Our target was phosphoribosylglycinamide formyltransferase from Campylobacterales.

Target sequence: MVVKKLAVLFSGSGSNLEAILQKLHGKVFGETKIEVVLTLSNKADAGGIAKAAKFGLQSVILNHKDFASREEFDAALVREIEKSGAELTVLAGFMRILTPVFTSRVRAINLHPSLLPLFKGAHA

Starting binder: DPITYSMTREVDENGNVTVTLKGENGDILTLDDMTEAQAERFAERVRRRGGRMTADELEDILEEVMAQ

Modelled complex:
Amino acid sequence: MVVKKLAVLFSGSGSNLEAILQKLHGKVFGETKIEVVLTLSNKADAGGIAKAAKFGLQSVILNHKDFASREEFDAALVREIEKSGAELTVLAGFMRILTPVFTSRVRAINLHPSLLPLFKGAHA
Amino acid sequence: DPITYSMTREVDENGNVTVTLKGENGDILTLDDMTEAQAERFAERVRRRGGRMTADELEDILEEVMAQ
């Protein structure tokens, strides 16, 4: 059994976050278990926080406005992702343009049409 | 400094909307958590500016649109 650890970043209602949690989190596909180990929002009022809580996940909140620069905010994102042990990060409605501080250190994917079968009605 | 963003919008068979913004500097933002109404309002805001804004302005517009 191999565990694939995911982080999910979101800024809003979390509909796609919810789909990931419903379809993948805690599920076994062949020899692989998918585990979401981090949910994180840059908005304290994001609806996705309550959705993650229904799955037993307390979201990390990092308000980008509390940081002096994009680079400092992105460094904080990287620290949280590394601390979580996530091996892949899913950007699910995350409304921040990310700098090389993040993109050079984190393997991340956007949720887009080519990935929909993985998250909306397809097996992992 | 402001840069020019181009915007594309895709709607799948189930009505799910994906909006992609690409800046002339190569920055990309993909948004998959929008209703069609939010995407249309965002497109109008971007069009009114001729697609020209800073990353901060773009993100502020997004925040306003998504709060509606």
């Amino acid at each position: 059994m191999v565990v694939k650890k995911l982080a999910v970043l979101f800024s809003g209602s979390g509909s796609n976050l919810e789909a990931i949690l419903q379809k993948l989190h805690g599920k076994v596909f062949g020899e692989t278990k998918i585990e979401v180990v981090l949910t994180l929002s840059n908005k304290a009022d994001a609806g996705g926080i309550a959705k993650a809580a229904k799955f037993g996940l307390q979201s990390v909140i990092l308000n980008h406005k509390d940081f002096a620069s994009r680079e400092e905010f992105d460094a904080a994102l990287v620290r949280e992702i590394e601390k979580s042990g996530a091996e892949l990060t899913v950007l699910a409605g995350f409304m921040r343009i990310l700098t090389p501080v993040f993109t050079s250190r984190v393997r991340a994917i956007n949720l887009h049409p080519s990935l929909l079968p993985l998250f909306k009605g397809a097996h992992a | 400094d402001p840069i020019t963003y181009s915007m594309t919008r895709e709607v799948d068979e189930n009505g799910n909307v994906t909006v992609t913004l690409k800046g002339e500097n190569g920055d990309i933002l993909t948004l998959d958590d929008m209703t069609e109404a939010q995407a249309e309002r965002f497109a109008e805001r971007v069009r009114r500016r001729g697609g020209r804004m800073t990353a901060d302005e773009l993100e502020d517009i997004l925040e306003e649109v998504m709060a509606q």

Every structure I describe, and every gain, loss or tie, was computed rather than measured.

## Round 1

We began with three replacements in the binder: Glu10 to Lys, Leu29 to Ala and Leu62 to Asp. Both leucines rested against the target's Met95, Leu29 also met its Ile97, and Glu10 had no steady partner.

Here's my read on this variant: probably a large loss in predicted affinity. It could not be placed reliably on the target. Shrinking one leucine and putting a charge in place of the other may have spoiled a hydrophobic patch.

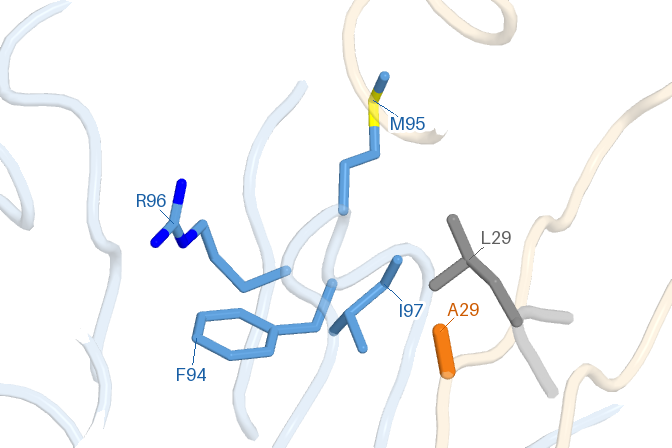
Leu29 to Ala beside target Met95 and Ile97, with the old side chain gray, the new one orange and target residues blue. In every panel, a dashed line is a polar contact in that particular model; the text goes by what most predictions agree on, which may be fewer bonds.

## Round 2

Back on the starting design came Leu29 to Tyr, Asp33 to Gln and Asp56 to Gln. Leu29 covered target Met95 and Ile97, Asp33 grazed the target around Ser13, and Asp56 formed a salt bridge with target Arg70.

The variant was predicted to bind far worse, and no dependable complex emerged. Crowding by tyrosine or the loss of charge opposite Arg70 could have been responsible.

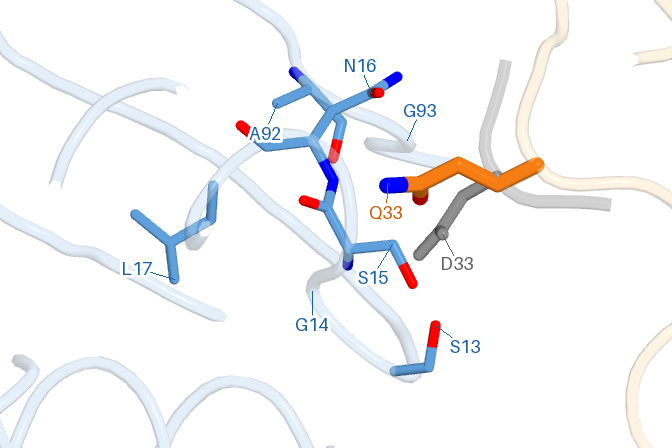
Asp33 to Gln near target Ser13, Asn16 and Gly93.

## Round 3

Next were Tyr5 to Val, Glu10 to Leu and Ala55 to Ser. Tyr5, on the first strand, and Ala55, on the second helix, both touched target Ile97, while Glu10 lacked a stable contact.

Had these gone ahead, the best design so far would have been roughly matched in predicted binding, so it stayed. Ser55 still reached Ile97, but Val5 did not, and a few neighboring contacts disappeared. The contacts don't explain why this cost so little.

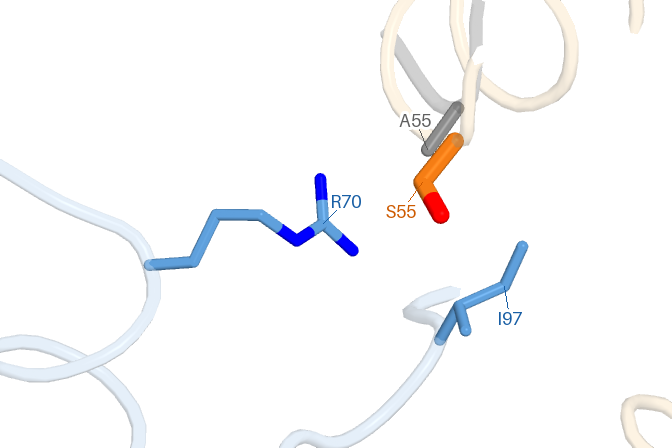
Ala55 to Ser with target Arg70 and Ile97.

## Round 4

This round combined Asp33 to Ser, Asp56 to Asn and Glu63 to Val. Asp33 only brushed the target, whereas Asp56 and Glu63 made salt bridges with its Arg70 and Lys43, respectively.

Against the best design so far, the variant's modelled binding was judged far worse. Its position on the target was uncertain. Removing three acids plausibly weakened the attraction to a positively charged surface.

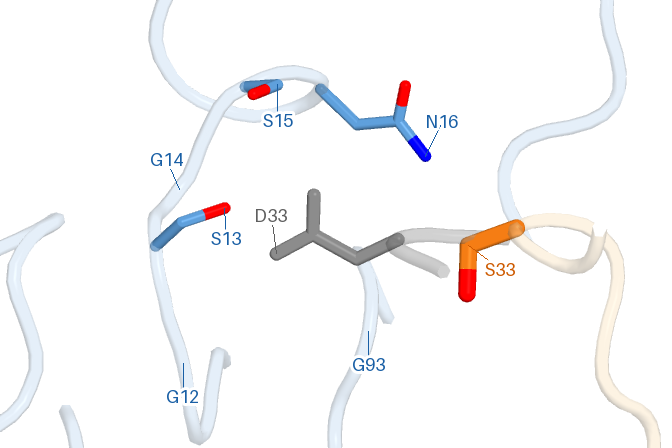
Asp33 to Ser near target Gly12, Ser13 and Asn16.

## Round 5

The binder was changed by Leu29 to Arg, Asp32 to Asn and Glu59 to Asn. Leu29 lay on target Met95 and Ile97, and Asp32, in a loop, hydrogen-bonded to target Asn16 and Gly93. Glu59 paired with the target's Arg70 and Arg96.

What followed for predicted binding was severe impairment, with no convincing fit. A positive charge on a greasy patch and the loss of two acids were all reasonable suspects.

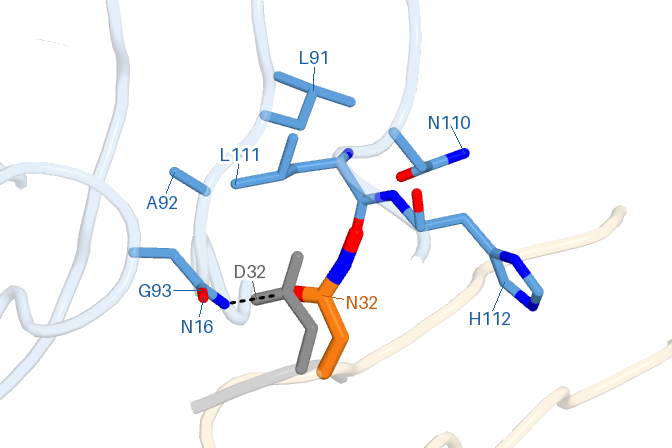
Asp32 to Asn among target Asn16, Gly93 and Asn110.

## Round 6

Then came a single replacement, Glu59 to Trp. From the second helix, this glutamate bridged target Arg70 and Arg96 and hydrogen-bonded to the backbone of target Ile97.

My read on the prediction: probably a steep drop in affinity. No trustworthy arrangement was found, likely because a bulky, neutral ring could neither pair with the arginines nor accept that hydrogen bond.

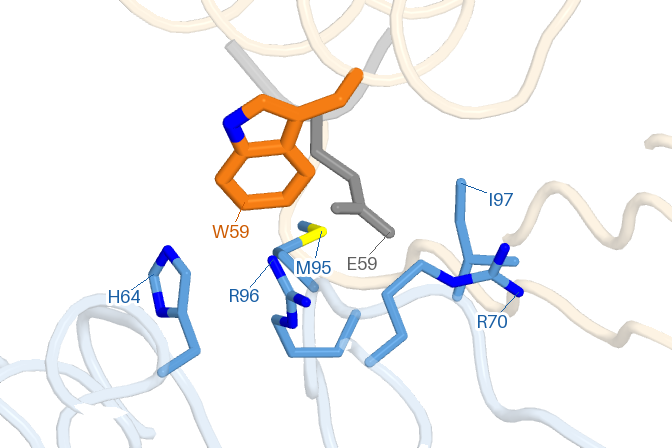
Glu59 to Trp with target Arg70, Arg96 and Ile97.

## Round 7

Now consider Tyr5 to Trp, Glu24 to Asp and Leu62 to Gln. Tyr5 leaned on target Ile97 and Leu62 on target Met95, while Glu24, in a loop, had no lasting contact.

This variant was predicted to bind better, and all three replacements were carried forward. Trp5 and Gln62 kept their predecessors' partners. Binder Asp12 reached target Leu115, binder Asn16 bonded to target Ser114, and Asp32 traded a hydrogen bond to target Asn16 for one to target Asn110. The larger ring may have covered Ile97 better, though no replacement was tested alone.

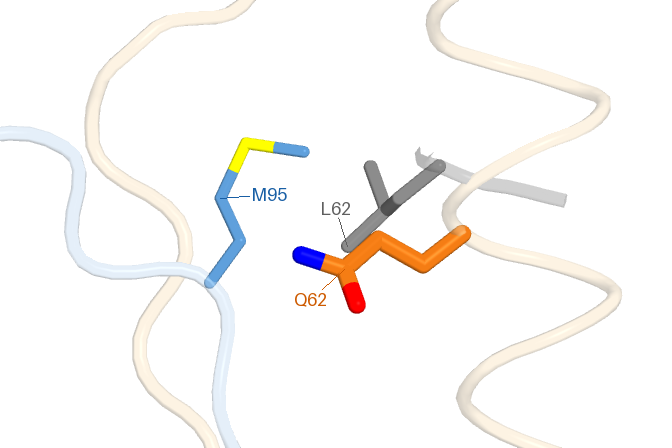
Leu62 to Gln beside target Met95.

## Round 8

On that new design, the next replacement was Leu31 to Phe. This leucine sat on the third strand without consistently touching the target.

Had it gone ahead, the best design so far would have remained much the better binder, by prediction. The variant had no reliable placement. No lost contact at this position explained that, though the ring may have disturbed the binder's own packing.

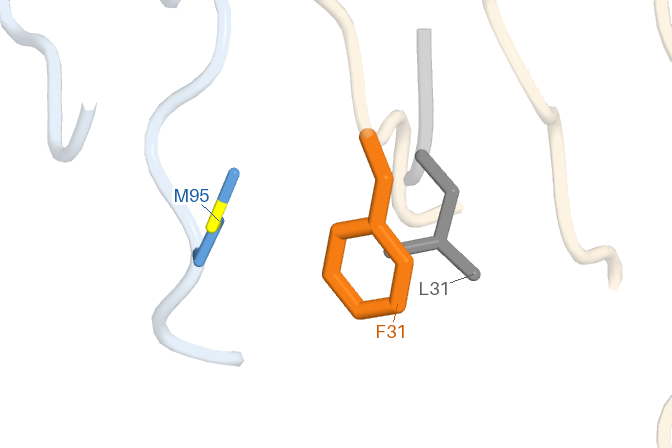
Leu31 to Phe near target Met95.

## Round 9

Here we had Ile28 to Ala, Ala55 to Val and Glu59 to Trp. Ile28 shared a backbone hydrogen bond with target Leu98, Ala55 touched target Arg70, and Glu59 held both target arginines.

Set against the best design so far, computed binding was judged much worse, and the complex was left unresolved. Trp59 may have sufficed, given its effect alone.

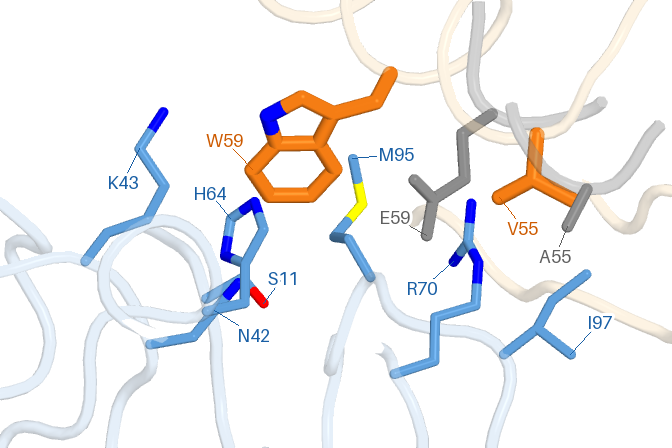
Glu59 to Trp and Ala55 to Val with target Arg70, Met95 and Ile97.

## Round 10

The binder then received Gly26 to Glu, Leu29 to Ile and Asp32 to Leu. Gly26 skimmed the target near Pro100, Leu29 met target Ile97, and Asp32 bonded to target Gly93 and Asn110.

The predicted consequence was a major impairment, without a credible binding position. Leucine's side chain could not supply aspartate's hydrogen bonds, although either strand replacement might also have hurt.

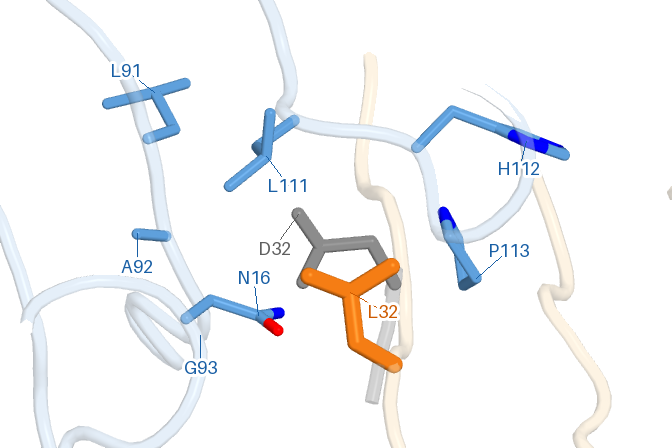
Asp32 to Leu among target Asn16, Ala92 and Gly93.

## Round 11

Next came Leu21 to Ala, Lys22 to Arg and Thr30 to Val. The first two, on the second strand, had no regular target partners, and Thr30 lay against target Asn110.

Here's my read: probably a gain in predicted affinity, and all three were kept. Val30 retained Asn110 and added target Leu91. Exchanging a hydroxyl for a methyl plausibly suited that hydrophobic neighbor, but the other replacements may have contributed indirectly.

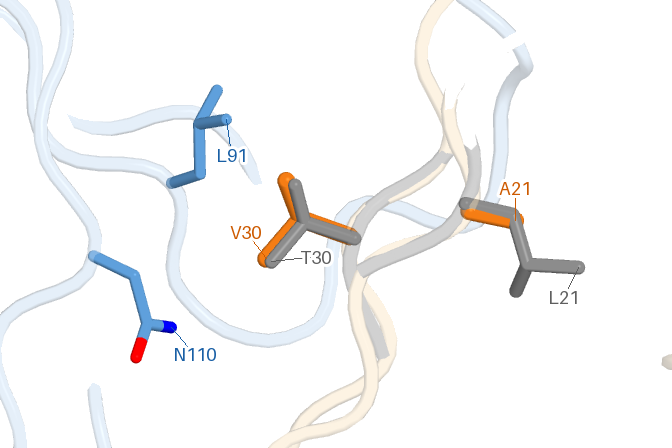
Thr30 to Val and Leu21 to Ala with target Leu91 and Asn110.

## Round 12

This round brought Leu31 to Asn, Asp56 to Leu and Glu59 to Tyr. Leu31 now grazed target Met95. Both acids paired with target Arg70, and Glu59 with target Arg96 too.

The variant was expected to bind far worse, and its orientation was unclear. I suspect the arginines missed their negative partners.

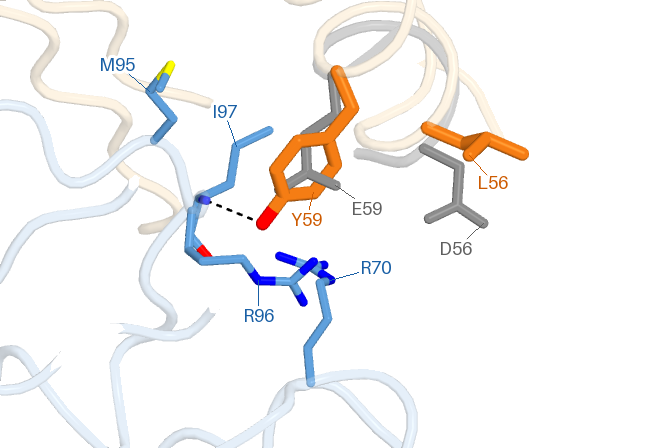
Glu59 to Tyr and Asp56 to Leu near target Arg70 and Arg96.

## Round 13

Leu31 to Phe returned, this time in a design where the leucine lightly touched target Met95.

Had it been adopted, predicted binding would have fallen far below that of the best design so far. Again no dependable complex formed, suggesting little room for an aromatic ring here.

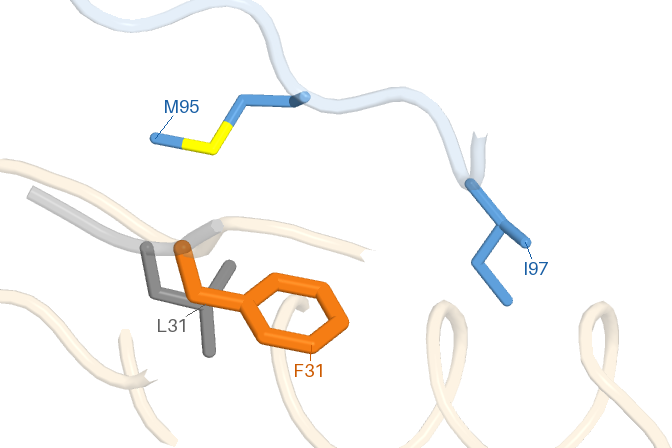
Leu31 to Phe, overlaid on the earlier design's pose, with target Met95 and Ile97.

## Round 14

Now take Ile28 to Ala, Asp32 to Glu and Ala55 to Tyr. Ile28 nestled against target Leu98 and bonded to its backbone, Asp32 bonded to target Gly93, and Ala55 met target Arg70.

Compared with the best design so far, modelled binding was judged far poorer. The binder shifted, and Ala28 lost Leu98, although Glu32 gained a hydrogen bond to target Asn16 and Tyr55 reached target Ile97. The new contacts apparently could not make up for a dislodged strand.

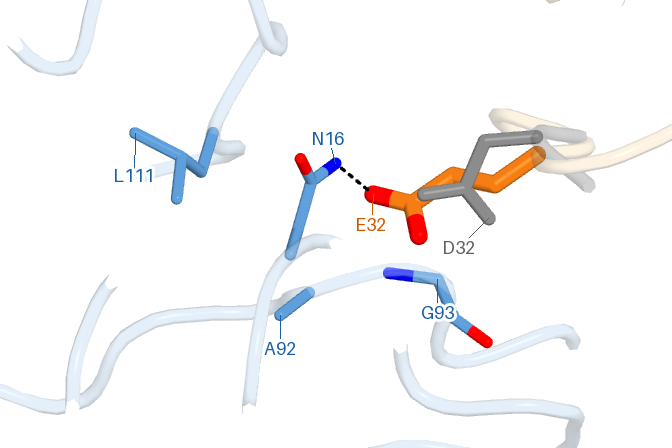
Asp32 to Glu near target Asn16, Ala92 and Gly93, with the old binder overlaid on the new pose.

## Round 15

The binder was altered by Asp32 to Asn, Glu59 to Arg and Gln62 to Thr. Their respective target partners had been Gly93, the two arginines and Met95.

What followed was a large computed impairment. Asn32 still made hydrogen bonds, but Thr62 scarcely reached Met95, Arg59 lost both salt bridges, and Asp56 lost its own. Repulsion between Arg59 and the target's arginines seemed the likeliest cause.

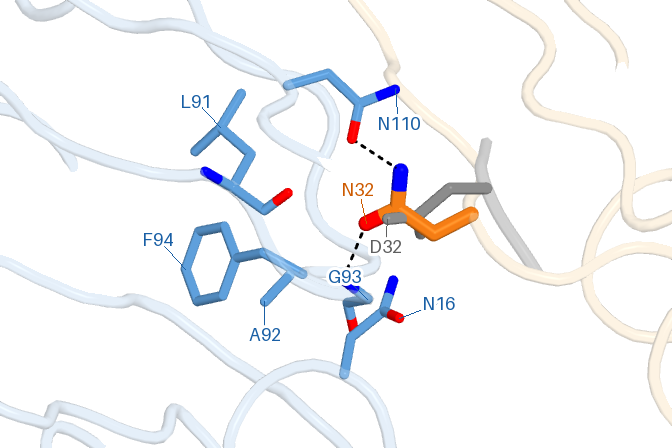
Asp32 to Asn beside target Gly93 and Asn110.

## Round 16

Then came Gln62 to Leu alone, restoring the starting residue where glutamine had rested on target Met95.

My read on this one: probably higher affinity, as modelled, and it was carried forward. Leu62 kept Met95, Leu31 settled against target Gly93 and Met95, and Asp32 bonded to target Asn16, though Val30 lost target Leu91. A nonpolar side chain likely suited methionine better, so round 7 may have gained despite its glutamine.

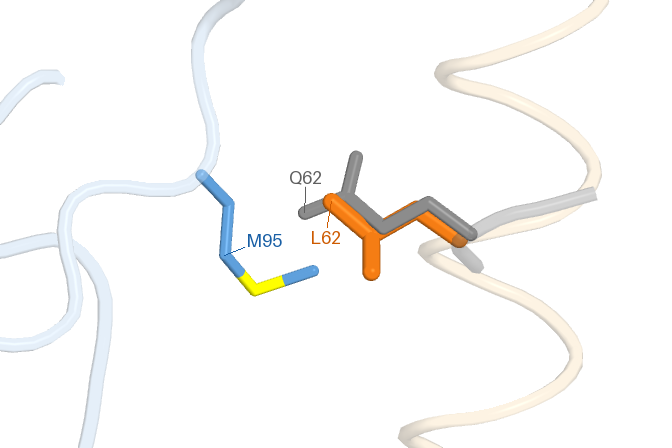
Gln62 to Leu beside target Met95.

## Round 17

Asp32 to Leu was now tried by itself. The aspartate touched target Ala92 and hydrogen-bonded to the target's Asn16, Asn110 and Gly93 backbone.

This variant was predicted to bind much worse. Leu32 merely rested against Asn110, with all those hydrogen bonds gone. The two side chains are similar in shape, so polarity was probably what mattered.

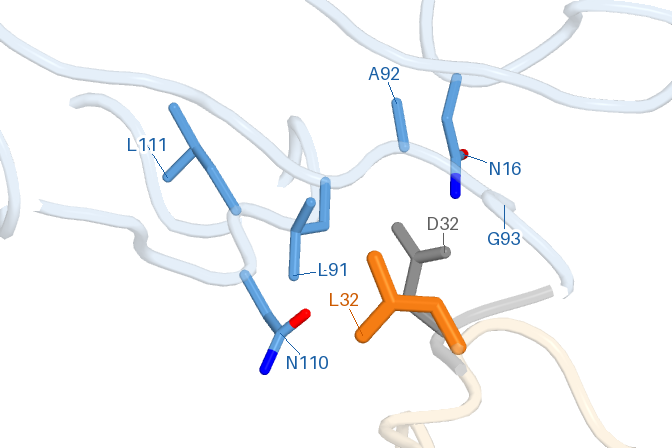
Asp32 to Leu with target Asn16, Gly93 and Asn110.

## Round 18

On the second helix came Leu58 to Ile, Glu59 to Trp and Met66 to Leu. Leu58 contacted target Ile97, Glu59 bridged the target arginines, and Met66 lay on target Met95.

Had these gone ahead, the best design so far would have been by far the better predicted binder. Trp59 lay against Met95 and Ile97 but made no salt bridges, while Ile58 and Leu66 hardly reached their partners. Hydrophobic contact seemed a poor substitute for charge at position 59.

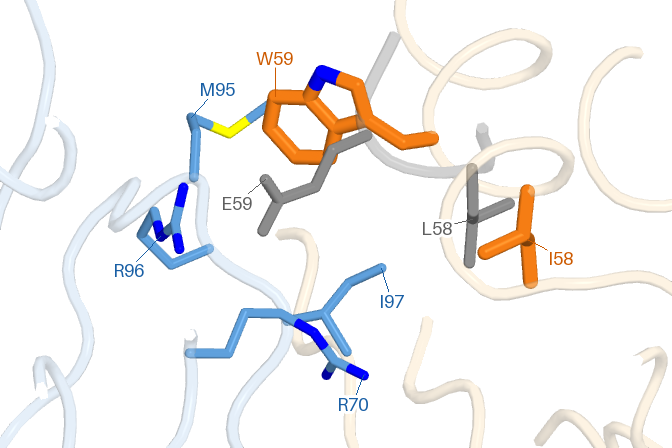
Glu59 to Trp and Leu58 to Ile with target Arg70, Met95, Arg96 and Ile97.

## Round 19

Here the binder's replacements were Asn16 to Ser, Asp27 to Glu and Leu58 to Gln. Its Asn16 hydrogen-bonded to target His112, Asp27 touched target Ile97 and Thr99, and Leu58 also met Ile97.

Against the best design so far, predicted binding was judged far worse, with no reliable placement. A polar glutamine beside Ile97 or serine's shorter reach might have contributed.

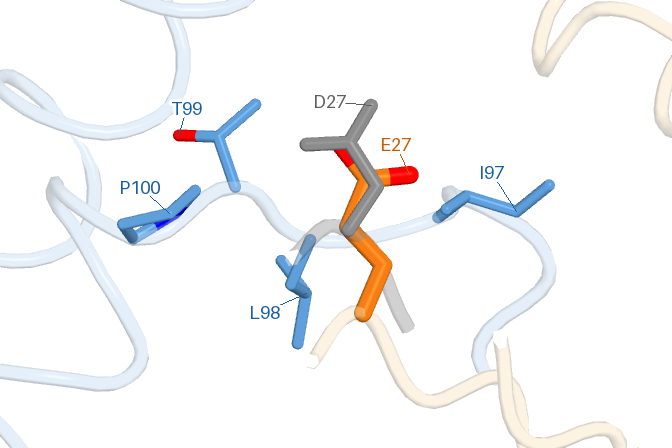
Asp27 to Glu near target Ile97, Leu98 and Thr99.

## The design and its lessons

The best design overall came from round 16: DPITWSMTREVDENGNVTVTARGDNGDILVLDDMTEAQAERFAERVRRRGGRMTADELEDILEEVMAQ

It carried Tyr5 to Trp, Leu21 to Ala, Lys22 to Arg, Glu24 to Asp and Thr30 to Val, and was predicted to bind far better than the start, with a confidently modelled interface.

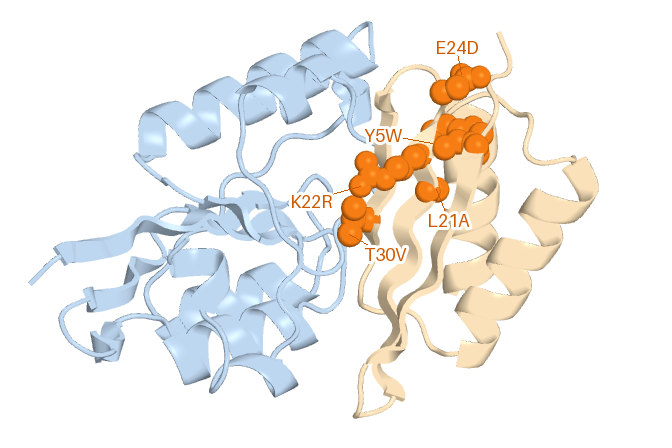
The final complex, with the target pale blue, the binder pale orange and side chains that differ from the start as orange spheres.

So what did this target want? The predictions favored hydrophobic cover for two of its loop residues: binder Trp5, Leu29, Ala55 and Leu58 around Ile97, and Leu31, Leu62 and Met66 around Met95. Leucine was preferred to glutamine at position 62. Alongside, the binder's third strand held target Leu98 through the backbone of Ile28, with Val30 against target Asn110.

They also favored acids at the edges of that patch: binder Glu59 facing target Arg70 and Arg96, Asp56 supporting it at Arg70, and Asp32 bonding to target Asn16, Gly93 and Asn110.

The clearest things to avoid, each tested alone, were tryptophan at binder position 59, leucine at 32 and phenylalanine at 31. Every variant that replaced Ile28, Leu29, Asp56 or Leu58 also fared badly, though always alongside other changes, so the predictions favored keeping those with less certainty.